The target, a response regulator receiver domain-containing protein from Desulfoluna: MNNKVVFVDDEKPILDSITRAFRNEPYKIYAFDDPSTALEEIHVIKPAVVISDRMMPAMDGSEFLEKIRIRWPSVVRIMLTGHSDIDATITVINKGHIFRFINKPWSKAELKMSVKNGVDHFNLAMENKQMSQVIKQKNEALLALNNEMEGRLRSCLSDVEETGKQYRELNRRLQETLTAIITDIEQAKGS

The starting binder, an antibody Fv: VH: QVQLVQSGAEVKKPGASVKVSCKASGYNFLYGYFHWVRQAPGQGLEWMGETFPYSGDTTYNEKFKGKATMTRDTSTSTAYMELSSLRSEDTAVYYCTIEVDKDPVMLYWGQGTLVTVSS VL: DIVMTQTPLSLSVTPGQPASISCRSSQSLLNEYGPDYFEWYLQKPGQSPKLLIYKVSNRASGVPDRFSGSGSGTDFTLKISRVEAEDVGVYYCFQGNKYPFTFGQGTKLEIK

Predicted starting complex, target first:
């Protein structure tokens, strides 16, 4: 179960407040005030959820989360956004790039529920992927076994057919021998 | 530097209301958690609740739910606590305190506001 | 509600001698996903409380090194290696792990 969550926001006091809000939640929180630093660390952290503020200098949240989508597509992506960007937000959701948007100012309850849903989603998706691979491997093994059994059955049928030919030939020779013996016996009595 | 200045002492009759203010300066008001702590005369400290000014989220100690109402005004950097239906057992010093870093819970404290309820 | 129980409730100490205050919580304060939010506060006579120790063992800024905190789970201890006259007051333990946050009942430290 992956319970690691990354927050990216260029306002350090906001990151501190978020860390505080999660003090009794079952998650490992990693906070970054710079999206470039976060990108360098994500391959080590291997988080379930990344949450990013929209408006950040140099690399905004949209650009940051798109880089996450490309390189770590299984990571759940959540964006914190201002109320005024609702139309752009809907477009990004409809394209499937962002799991969820959270309007600022966020409440503790909303933020906690969004993280829970994201972590649960990540872990279920990974479990489904693993189960699909196991099913695929079992199907390939079953197919290989069926092919082997078909081959063994064909060999067995060929052996039965060959044995049958040998049996009919032996039976033909036996009938010829018996006929010859009977003929000899009948000639000896006519005598 | 961080500073919390509370409103002055109040004398009230039973059944009245009082609103204690706590003006903050020296940090970004939105991002610190405000706590209110009560101390009855000769008694210990009692946590009443907290407010996160950024969102307005408030968590009350259930003991004070319905008695206390905690609010804030972000334009004046001021937290408020209103006590309603005052009784003599509400006589206490009420402290505001803030949590401005992720480590300490209540690092900076106001000077306290004595609320006296007498008939 | 987590009940924080301090012992002793009153302590009279000769200057220069050590002092020790215990605090027991009614529930474990272990936090596998972060630090334990357990603190010690000192309220000197006529003053607001002041933070001494946070996260069990970290001294707040300006707190002398004669103060130390330790413990985990349900049992926590504040030690003063050499009590001085300025240490007089009431000491409170506090937990900020679970709502509602709670204080201990206080330990009054006096000089003999």
């Amino acid at each position: 179960m992956n319970n690691k969550v990354v927050f990216v926001d260029d306002e350090k006091p906001i990151l501190d407040s978020i860390t505080r809000a999660f003090r009794n939640e079952p998650y490992k929180i990693y906070a970054f005030d710079d999206p470039s630093t976060a990108l360098e660390e994500i391959h080590v952290i291997k988080p379930a959820v990344v949450i990013s503020d929209r408006m950040m200098p140099a690399m905004d949240g949209s650009e940051f989360l798109e880089k996450i989508r490309i390189r770590w597509p299984s990571v759940v992506r959540i964006m914190l956004t201002g109320h005024s960007d609702i139309d752009a937000t809907i477009t990004v959701i409809n394209k499937g790039h962002i799991f969820r948007f959270i309007n600022k100012p966020w409440s503790k309850a909303e933020l906690k529920m969004s993280v829970k849903n994201g972590v649960d989603h990540f872990n279920l998706a990974m479990e489904n992927k693993q189960m699909s691979q196991v099913i695929k491997q079992k199907n390939e093994a079953l197919l290989a076994l069926n092919n082997e059994m078909e081959g063994r059955l064909r060999s067995c049928l060929s052996d039965v057919e060959e044995t049958g030919k040998q049996y009919r030939e032996l039976n033909r020779r036996l009938q010829e021998t018996l006929t010859a013996i009977i003929t000899d016996i009948e000639q000896a009595k006519g005598s | 530097q961080v500073q919390l200045v509370q409103s002055g002492a109040e004398v009230k009759k039973p059944g009245a209301s009082v609103k204690v203010s706590c003006k903050a300066s020296g940090y970004n008001f939105l991002y610190g958690y405000f706590h209110w702590v009560r101390q009855a005369p000769g008694q210990g400290l009692e946590w009443m609740g907290e407010t996160f000014p950024y969102s307005g989220d408030t968590t009350y100690n259930e003991k004070f739910k319905g008695k206390a109402t905690m609010t804030r005004d972000t334009s004046t950097s001021t937290a408020y606590m209103e006590l309603s239906s005052l009784r003599s057992e509400d006589t206490a010093v009420y402290y505001c305190t803030i949590e401005v870093d992720k480590d300490p819970v209540m690092l900076y404290w106001g000077q306290g506001t004595l609320v006296t309820v007498s008939s | 509600d987590i009940v924080m129980t301090q012992t002793p409730l009153s302590l009279s100490v000769t200057p220069g001698q050590p002092a020790s205050i215990s605090c027991r919580s009614s529930q474990s304060l272990l936090n596998e996903y972060g630090p334990d939010y357990f603190e010690w506060y000192l309220q000197k006579p006529g003053q607001s409380p002041k933070l001494l120790i946070y996260k069990v063992s970290n001294r707040a800024s300006g707190v002398p090194d004669r103060f130390s905190g330790s413990g985990s789970g349900t049992d926590f201890t504040l030690k003063i290696s050499r009590v001085e006259a300025e240490d007089v007051g009431v000491y409170y333990c506090f937990q900020g792990n679970k709502y509602p946050f709670t204080f201990g009942q206080g330990t009054k430290l006096e000089i003999k």

The site centres on a target helix and the following loop, from Pro13 to Tyr27, and includes Arg20 and Arg23. A second stretch runs from Pro105 to Lys108. The heavy chain covers the helix and this second stretch, while the light chain meets the loop.

Binder residues carry H: or L: for the heavy or light chain, target residues have no prefix, and numbering is sequential along each chain. All structures and outcomes here are computed, not measured. Each variant is made from the template, the best design so far, and replaces it only by improving on it.

## Variant 1: H:Y31H and H:S55M

H:Tyr31, in CDR-H1, rests against Pro13 and Ile14 and hydrogen bonds to Glu11 and, through its backbone, Ser17. H:Ser55, in CDR-H2, grazes Pro105, Trp106 and Ser107. Under H:Y31H and H:S55M, predicted binding is far worse. No reliable bound structure emerges, so contacts cannot explain the loss.

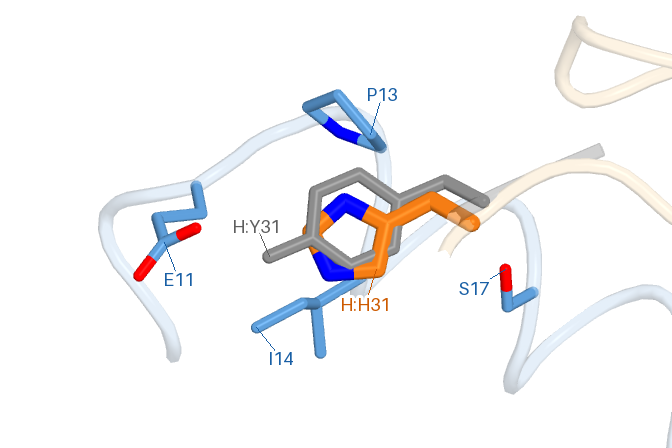
H:Y31H near Glu11, Pro13, Ile14 and Ser17, with the old side chain gray, the new one orange and target residues blue. Throughout, dashed lines are the polar contacts of just the one model drawn; the description keeps to bonds found in a majority of the models.

## Variant 2: H:G32I and H:E99A

H:Gly32 has no lasting target contact, whereas H:Glu99, in CDR-H3, forms salt bridges with Arg20 and Arg23. With H:G32I and H:E99A, the binder's modelled hold loosens. Its placement is uncertain, but removing the acid may leave the arginines short of a countercharge.

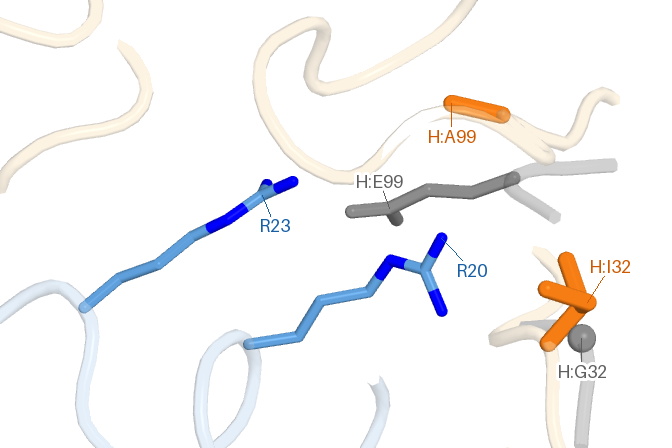
H:E99A and H:G32I with Arg20 and Arg23.

## Variant 3: H:E99R and L:Y37D

H:Glu99 pairs with both arginines, and L:Tyr37, in CDR-L1, lies against Arg23. Judged against the template, the hold with H:E99R and L:Y37D is predicted to be far looser. There is no dependable model of the complex. An arginine facing arginines would plausibly be repelled, and losing the tyrosine ring may add to the cost.

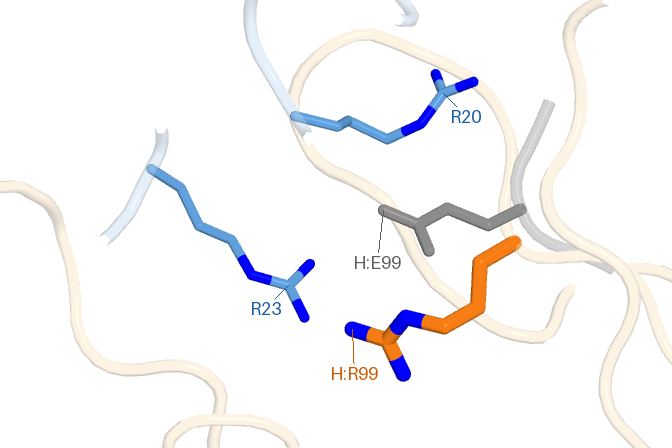
H:E99R with Arg20 and Arg23.

## Variant 4: H:Y54M and L:Y33P

H:Tyr54 contacts Ile14, Pro105 and Trp106, while L:Tyr33 covers Pro26 and Tyr27. For the binder carrying H:Y54M and L:Y33P, computed association is strongly disfavored relative to the template. The new contacts cannot be assigned. Both aromatic rings are gone, and proline may also distort CDR-L1.

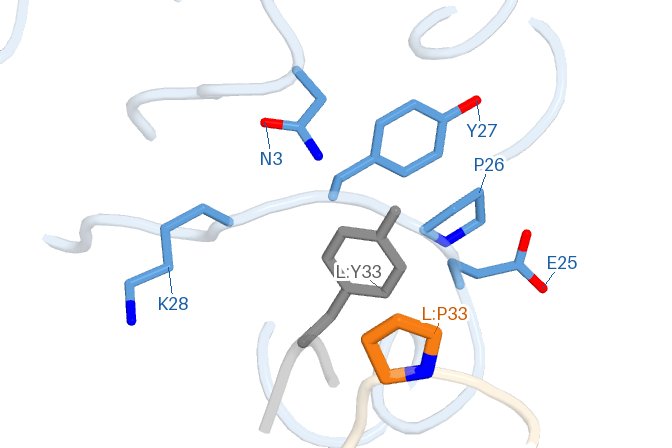
L:Y33P laid onto the template's pose, near Asn3, Pro26, Tyr27 and Lys28.

## Variant 5: H:Y33D and H:E99A

H:Tyr33, in CDR-H1, lies against Ser17, Arg20 and Lys108, and H:Glu99 bridges to Arg20 and Arg23. Under H:Y33D and H:E99A, predicted binding is far better, and this variant becomes the template.

H:Asp33 forms salt bridges with Arg20 and Lys108, while H:Ala99 still touches Arg20. H:Phe52 gains contact with Lys108 and H:Ser55 with Ser107. In exchange, H:Tyr31 loses its bonds to Glu11 and Ser17, H:Tyr54 leaves Ile14, and H:Asp101 approaches the like-charged Asp16. Since H:E99A also appears in variant 2, the likely benefit lies in relocating the negative charge to a spot between Arg20 and Lys108, though neither mutation is tested alone.

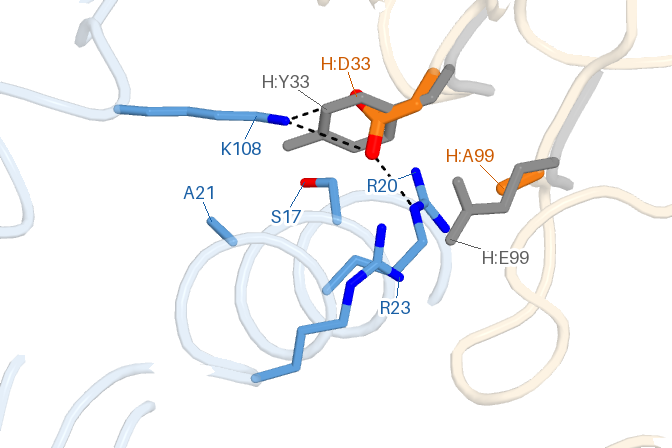
H:Y33D and H:E99A with Ser17, Arg20, Arg23 and Lys108.

## Variant 6: L:N97R and L:F101A

In CDR-L3, the L:Asn97 backbone hydrogen bonds to Asn24, and L:Phe101 leans on Arg23. With L:N97R and L:F101A, the modelled hold is essentially unchanged, so the template stays. L:Arg97 only brushes Arg23 and Asn24, and L:Ala101 makes no stable contact. Neighbours may compensate: L:Tyr99 meets Asn24, and L:Gly96 gains a hydrogen bond to Arg23 as L:Asn31 loses one.

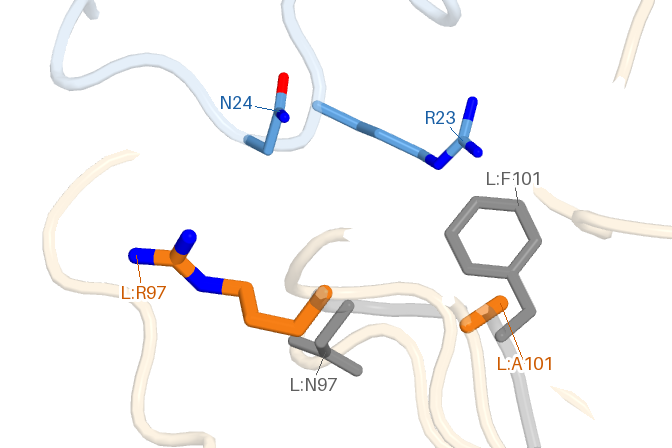
L:N97R and L:F101A with Arg23 and Asn24.

## Variant 7: H:Y54L and H:D101E

H:Tyr54 sits on Pro105 and Trp106. H:Asp101, near Asp16, bonds to Arg20 through its backbone. Against the template, the predicted hold with H:Y54L and H:D101E is neither firmer nor looser. Leucine keeps the hydrophobic contacts and glutamate the backbone bond, which probably explains the tolerance. The close approach to Asp16 disappears without net benefit.

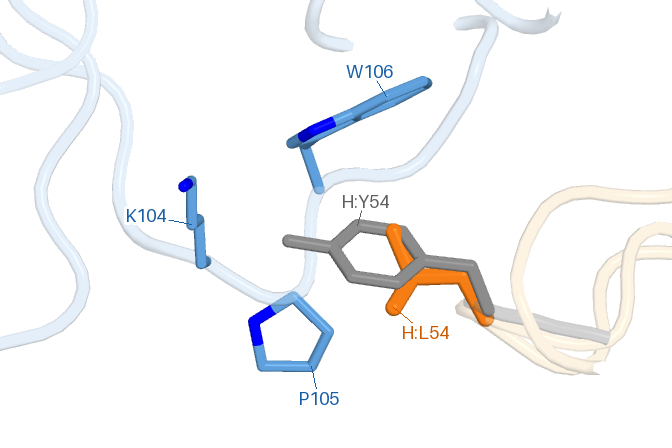
H:Y54L with Lys104, Pro105 and Trp106.

## Variant 8: H:S55F and L:F101K

H:Ser55 touches Ser107, and L:Phe101 touches Arg23. For the binder carrying H:S55F and L:F101K, association is predicted to be strongly disfavored. The binder cannot be placed reliably. Phenylalanine may crowd the loop around Ser107, or lysine may repel Arg23 in a way that alanine in variant 6 cannot.

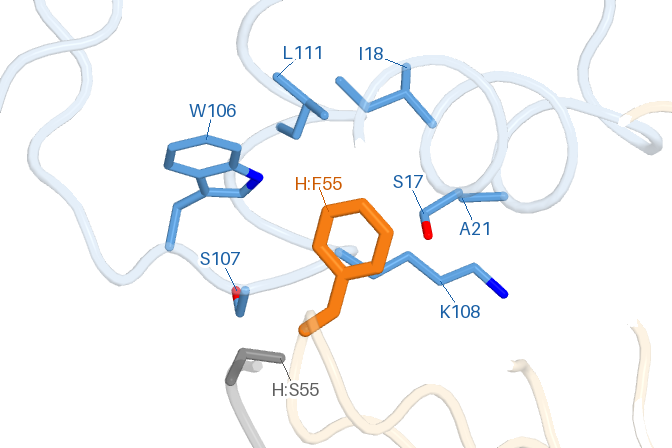
H:S55F with target residues including Trp106, Ser107 and Lys108.

## Variant 9: H:D33G and H:S55R

H:Asp33 pairs with Arg20 and Lys108, and H:Ser55 adjoins Ser107. Under H:D33G and H:S55R, computed binding is far worse. Glycine hardly reaches Arg20, and both salt bridges vanish. H:Arg55 spreads over Pro105, Trp106 and Ser107 and bonds to the Pro105 backbone, while H:Asp57 and L:Tyr99 gain hydrogen bonds. These additions apparently cannot replace the acid.

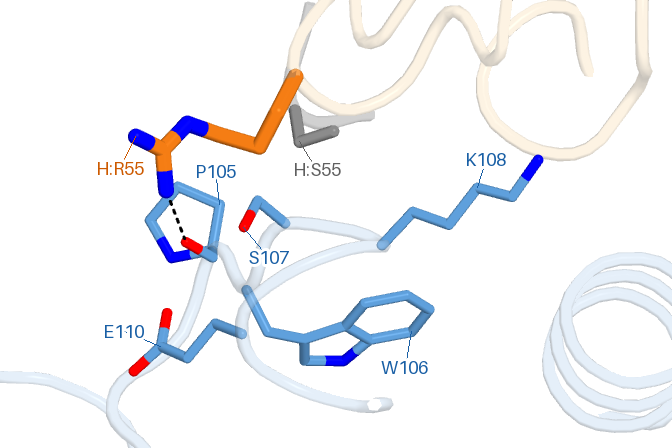
H:S55R with Pro105, Trp106, Ser107 and Lys108.

## Variant 10: L:L30F and L:G34Q

Neither L:Leu30 nor L:Gly34, both in CDR-L1, consistently touches the target. With L:L30F and L:G34Q, the modelled hold tightens, and both mutations enter the template.

L:Gln34 hydrogen bonds to the backbones of Phe22 and Tyr27 and lies against Arg23. L:Tyr33 gains contact with Lys28, although L:Asn31 loses its bond to Arg23. Glutamine's amide suits exposed backbone and is the likelier contributor. L:Phe30 remains off the interface, but could help shape the loop.

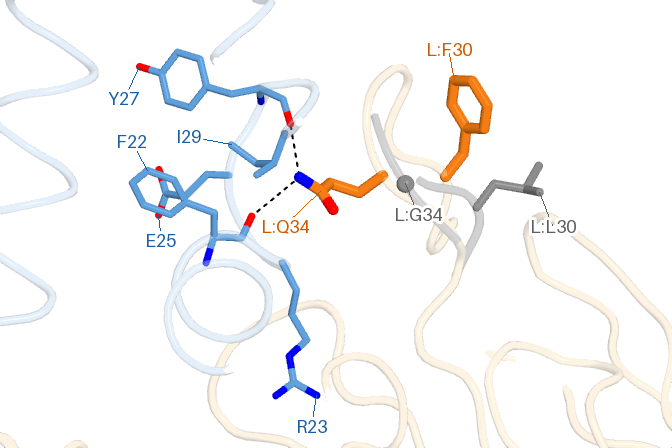
L:G34Q and L:L30F with Phe22, Arg23 and Tyr27.

## Variant 11: H:Y54G and H:S55R

H:Tyr54 covers Pro105 and Trp106, with H:Ser55 on Ser107. Judged against the new template, the expected hold with H:Y54G and H:S55R is about the same. Glycine gives up most of the packing, and H:Phe52 leaves Ser17. H:Arg55 may make up the difference: it spans Pro105 to Ser107, bonds backbone to backbone with Trp106 and forms a salt bridge with Glu110. Its tolerance here points to H:D33G as the likelier problem in variant 9.

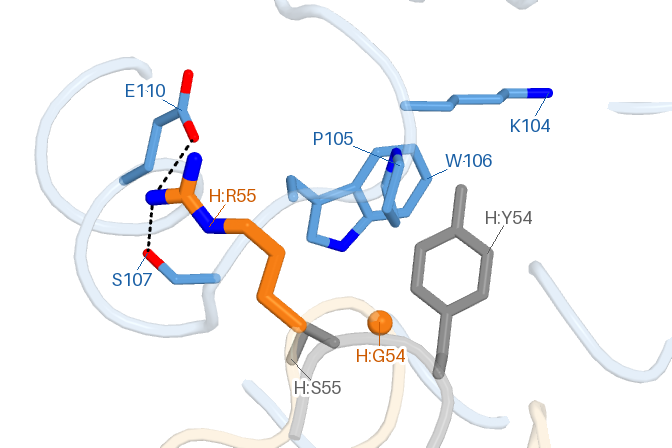
H:S55R and H:Y54G with Pro105, Trp106, Ser107 and Glu110.

## Variant 12: H:G32I and H:V100I

H:Gly32 grazes Arg20, to which the H:Val100 backbone hydrogen bonds. For the binder carrying H:G32I and H:V100I, predicted association is on par with the template. Both isoleucines merely skim Arg20, which also loses its H:Asp33 salt bridge and H:Ala99 contact. Possible offsets are a backbone bond from H:Pro104 to Arg23, contact between L:Phe101 and Asn24, and the separation of H:Asp101 from Asp16.

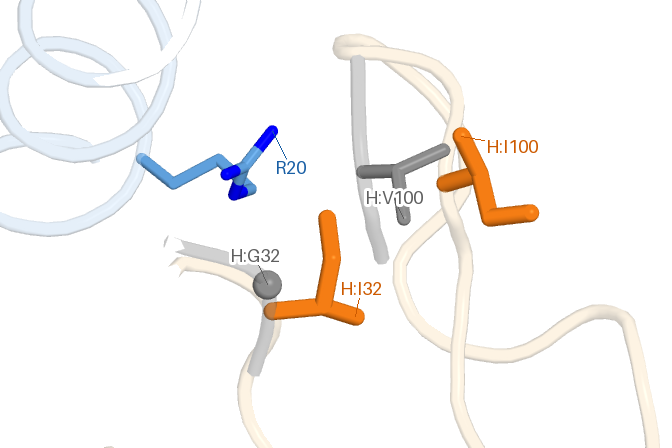
H:V100I and H:G32I with Arg20.

## Variant 13: H:D33F and L:G96A

H:Asp33 bridges Arg20 and Lys108, while L:Gly96 lightly touches Arg23 and Asn24. Under H:D33F and L:G96A, modelled binding is worse. H:Phe33 fits against Ser17, Arg20, Ala21 and Lys108, and the L:Ala96 backbone bonds to Asn24. H:Tyr31 recovers its original hydrogen bonds, but H:Ala99 leaves Arg20. Like the starting tyrosine, a neutral ring seems to serve this basic patch less well than an acid.

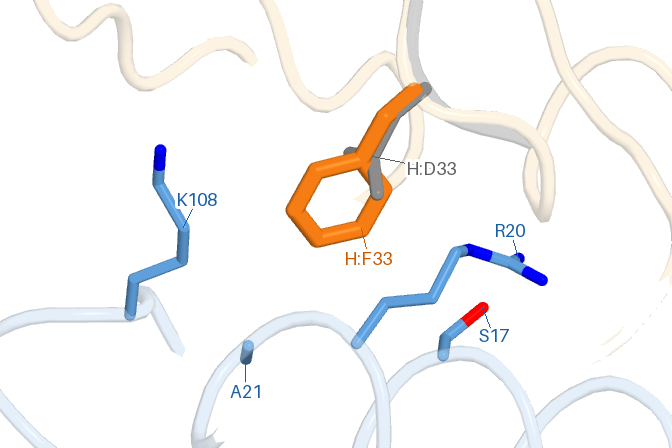
H:D33F with Ser17, Arg20, Ala21 and Lys108.

## Variant 14: H:G32W and H:A99V

H:Gly32 just reaches Arg20, and H:Ala99 rests against it. With H:G32W and H:A99V, the predicted hold loosens. Tryptophan contacts Pro13, Asp16 and Arg20, but H:Val99 scarcely meets Arg20, H:Val100 loses its bond to that residue, and H:Ser55 leaves Ser107. The added bulk may disturb the fit of CDR-H3 around Arg20.

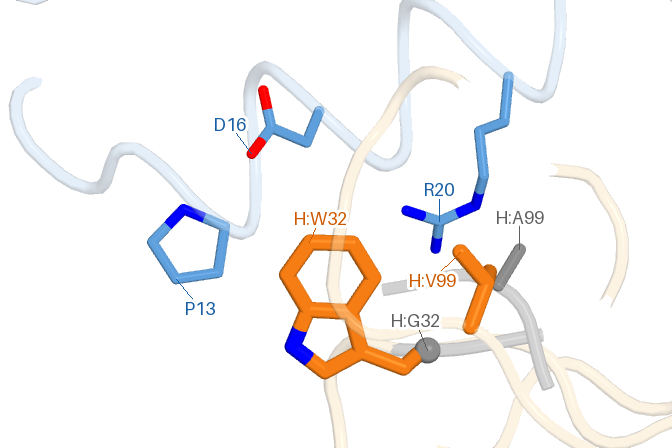
H:G32W and H:A99V with Pro13, Asp16 and Arg20.

## Variant 15: H:Y31Q and H:E50R

H:Tyr31 covers Pro13 and Ile14 and bonds to Arg20 through its backbone. H:Glu50, in CDR-H2, has only marginal contact with Lys108. Against the template, the computed hold with H:Y31Q and H:E50R is looser. Glutamine keeps the tyrosine's contacts and adds a hydrogen bond to Ser17. H:Arg50, however, puts positive charge beside Lys108, making repulsion the likelier cause.

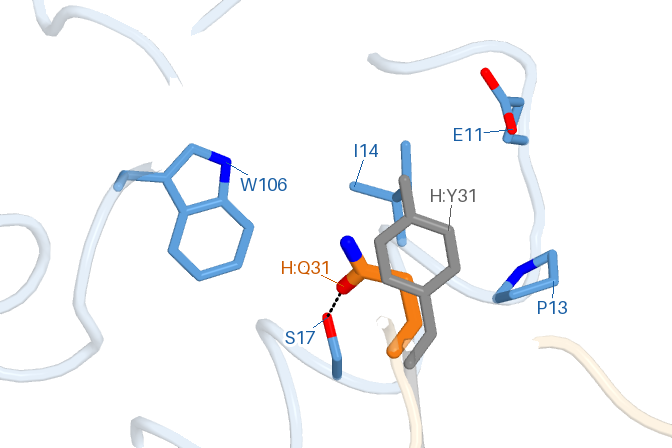
H:Y31Q with Pro13, Ile14 and Ser17.

## The final design and what the target wants

The best design overall is variant 10: VH: QVQLVQSGAEVKKPGASVKVSCKASGYNFLYGDFHWVRQAPGQGLEWMGETFPYSGDTTYNEKFKGKATMTRDTSTSTAYMELSSLRSEDTAVYYCTIAVDKDPVMLYWGQGTLVTVSS VL: DIVMTQTPLSLSVTPGQPASISCRSSQSLFNEYQPDYFEWYLQKPGQSPKLLIYKVSNRASGVPDRFSGSGSGTDFTLKISRVEAEDVGVYYCFQGNKYPFTFGQGTKLEIK

It carries H:Y33D, H:E99A, L:L30F and L:G34Q. It is predicted to bind far better than the starting binder, with moderate confidence in the modelled interface.

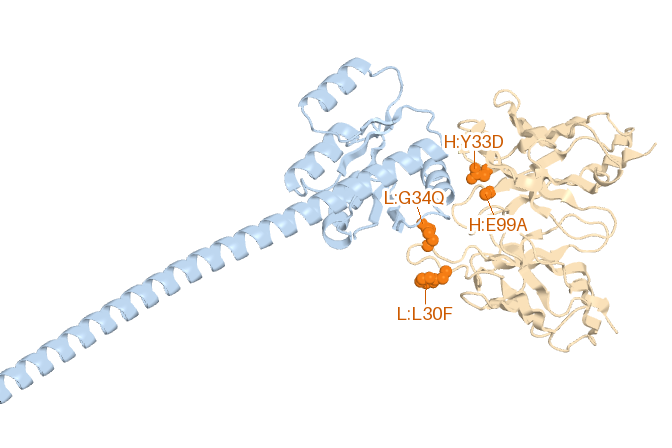
The final complex, with the target pale blue, the binder pale orange and side chains that differ from the start as orange spheres.

The predictions favor an acid facing Arg20 and Lys108, supplied by H:Asp33, together with a small H:Ala99 and a CDR-H3 backbone close to Arg20. On the light chain, they favor a polar side chain that reaches the Phe22 and Tyr27 backbone, as L:Gln34 does in the company of L:Phe30.

Aromatic packing surrounds these polar contacts: H:Tyr31 on Pro13 and Ile14, H:Phe52 on Trp106, L:Tyr33 on Pro26 and Tyr27, and L:Tyr37 on Arg23. The Pro105 and Trp106 surface appears more permissive, accepting H:Tyr54, H:Leu54 or H:Arg55 as cover.

As far as paired mutations allow a judgment, the predictions disfavor positive charge near Arg20, Arg23 or Lys108, removal of the H:Asp33 acid, combined bulk in place of H:Gly32 and H:Ala99, and proline in place of L:Tyr33. Extra contacts alone do not ensure better predicted binding when the charges are less well matched.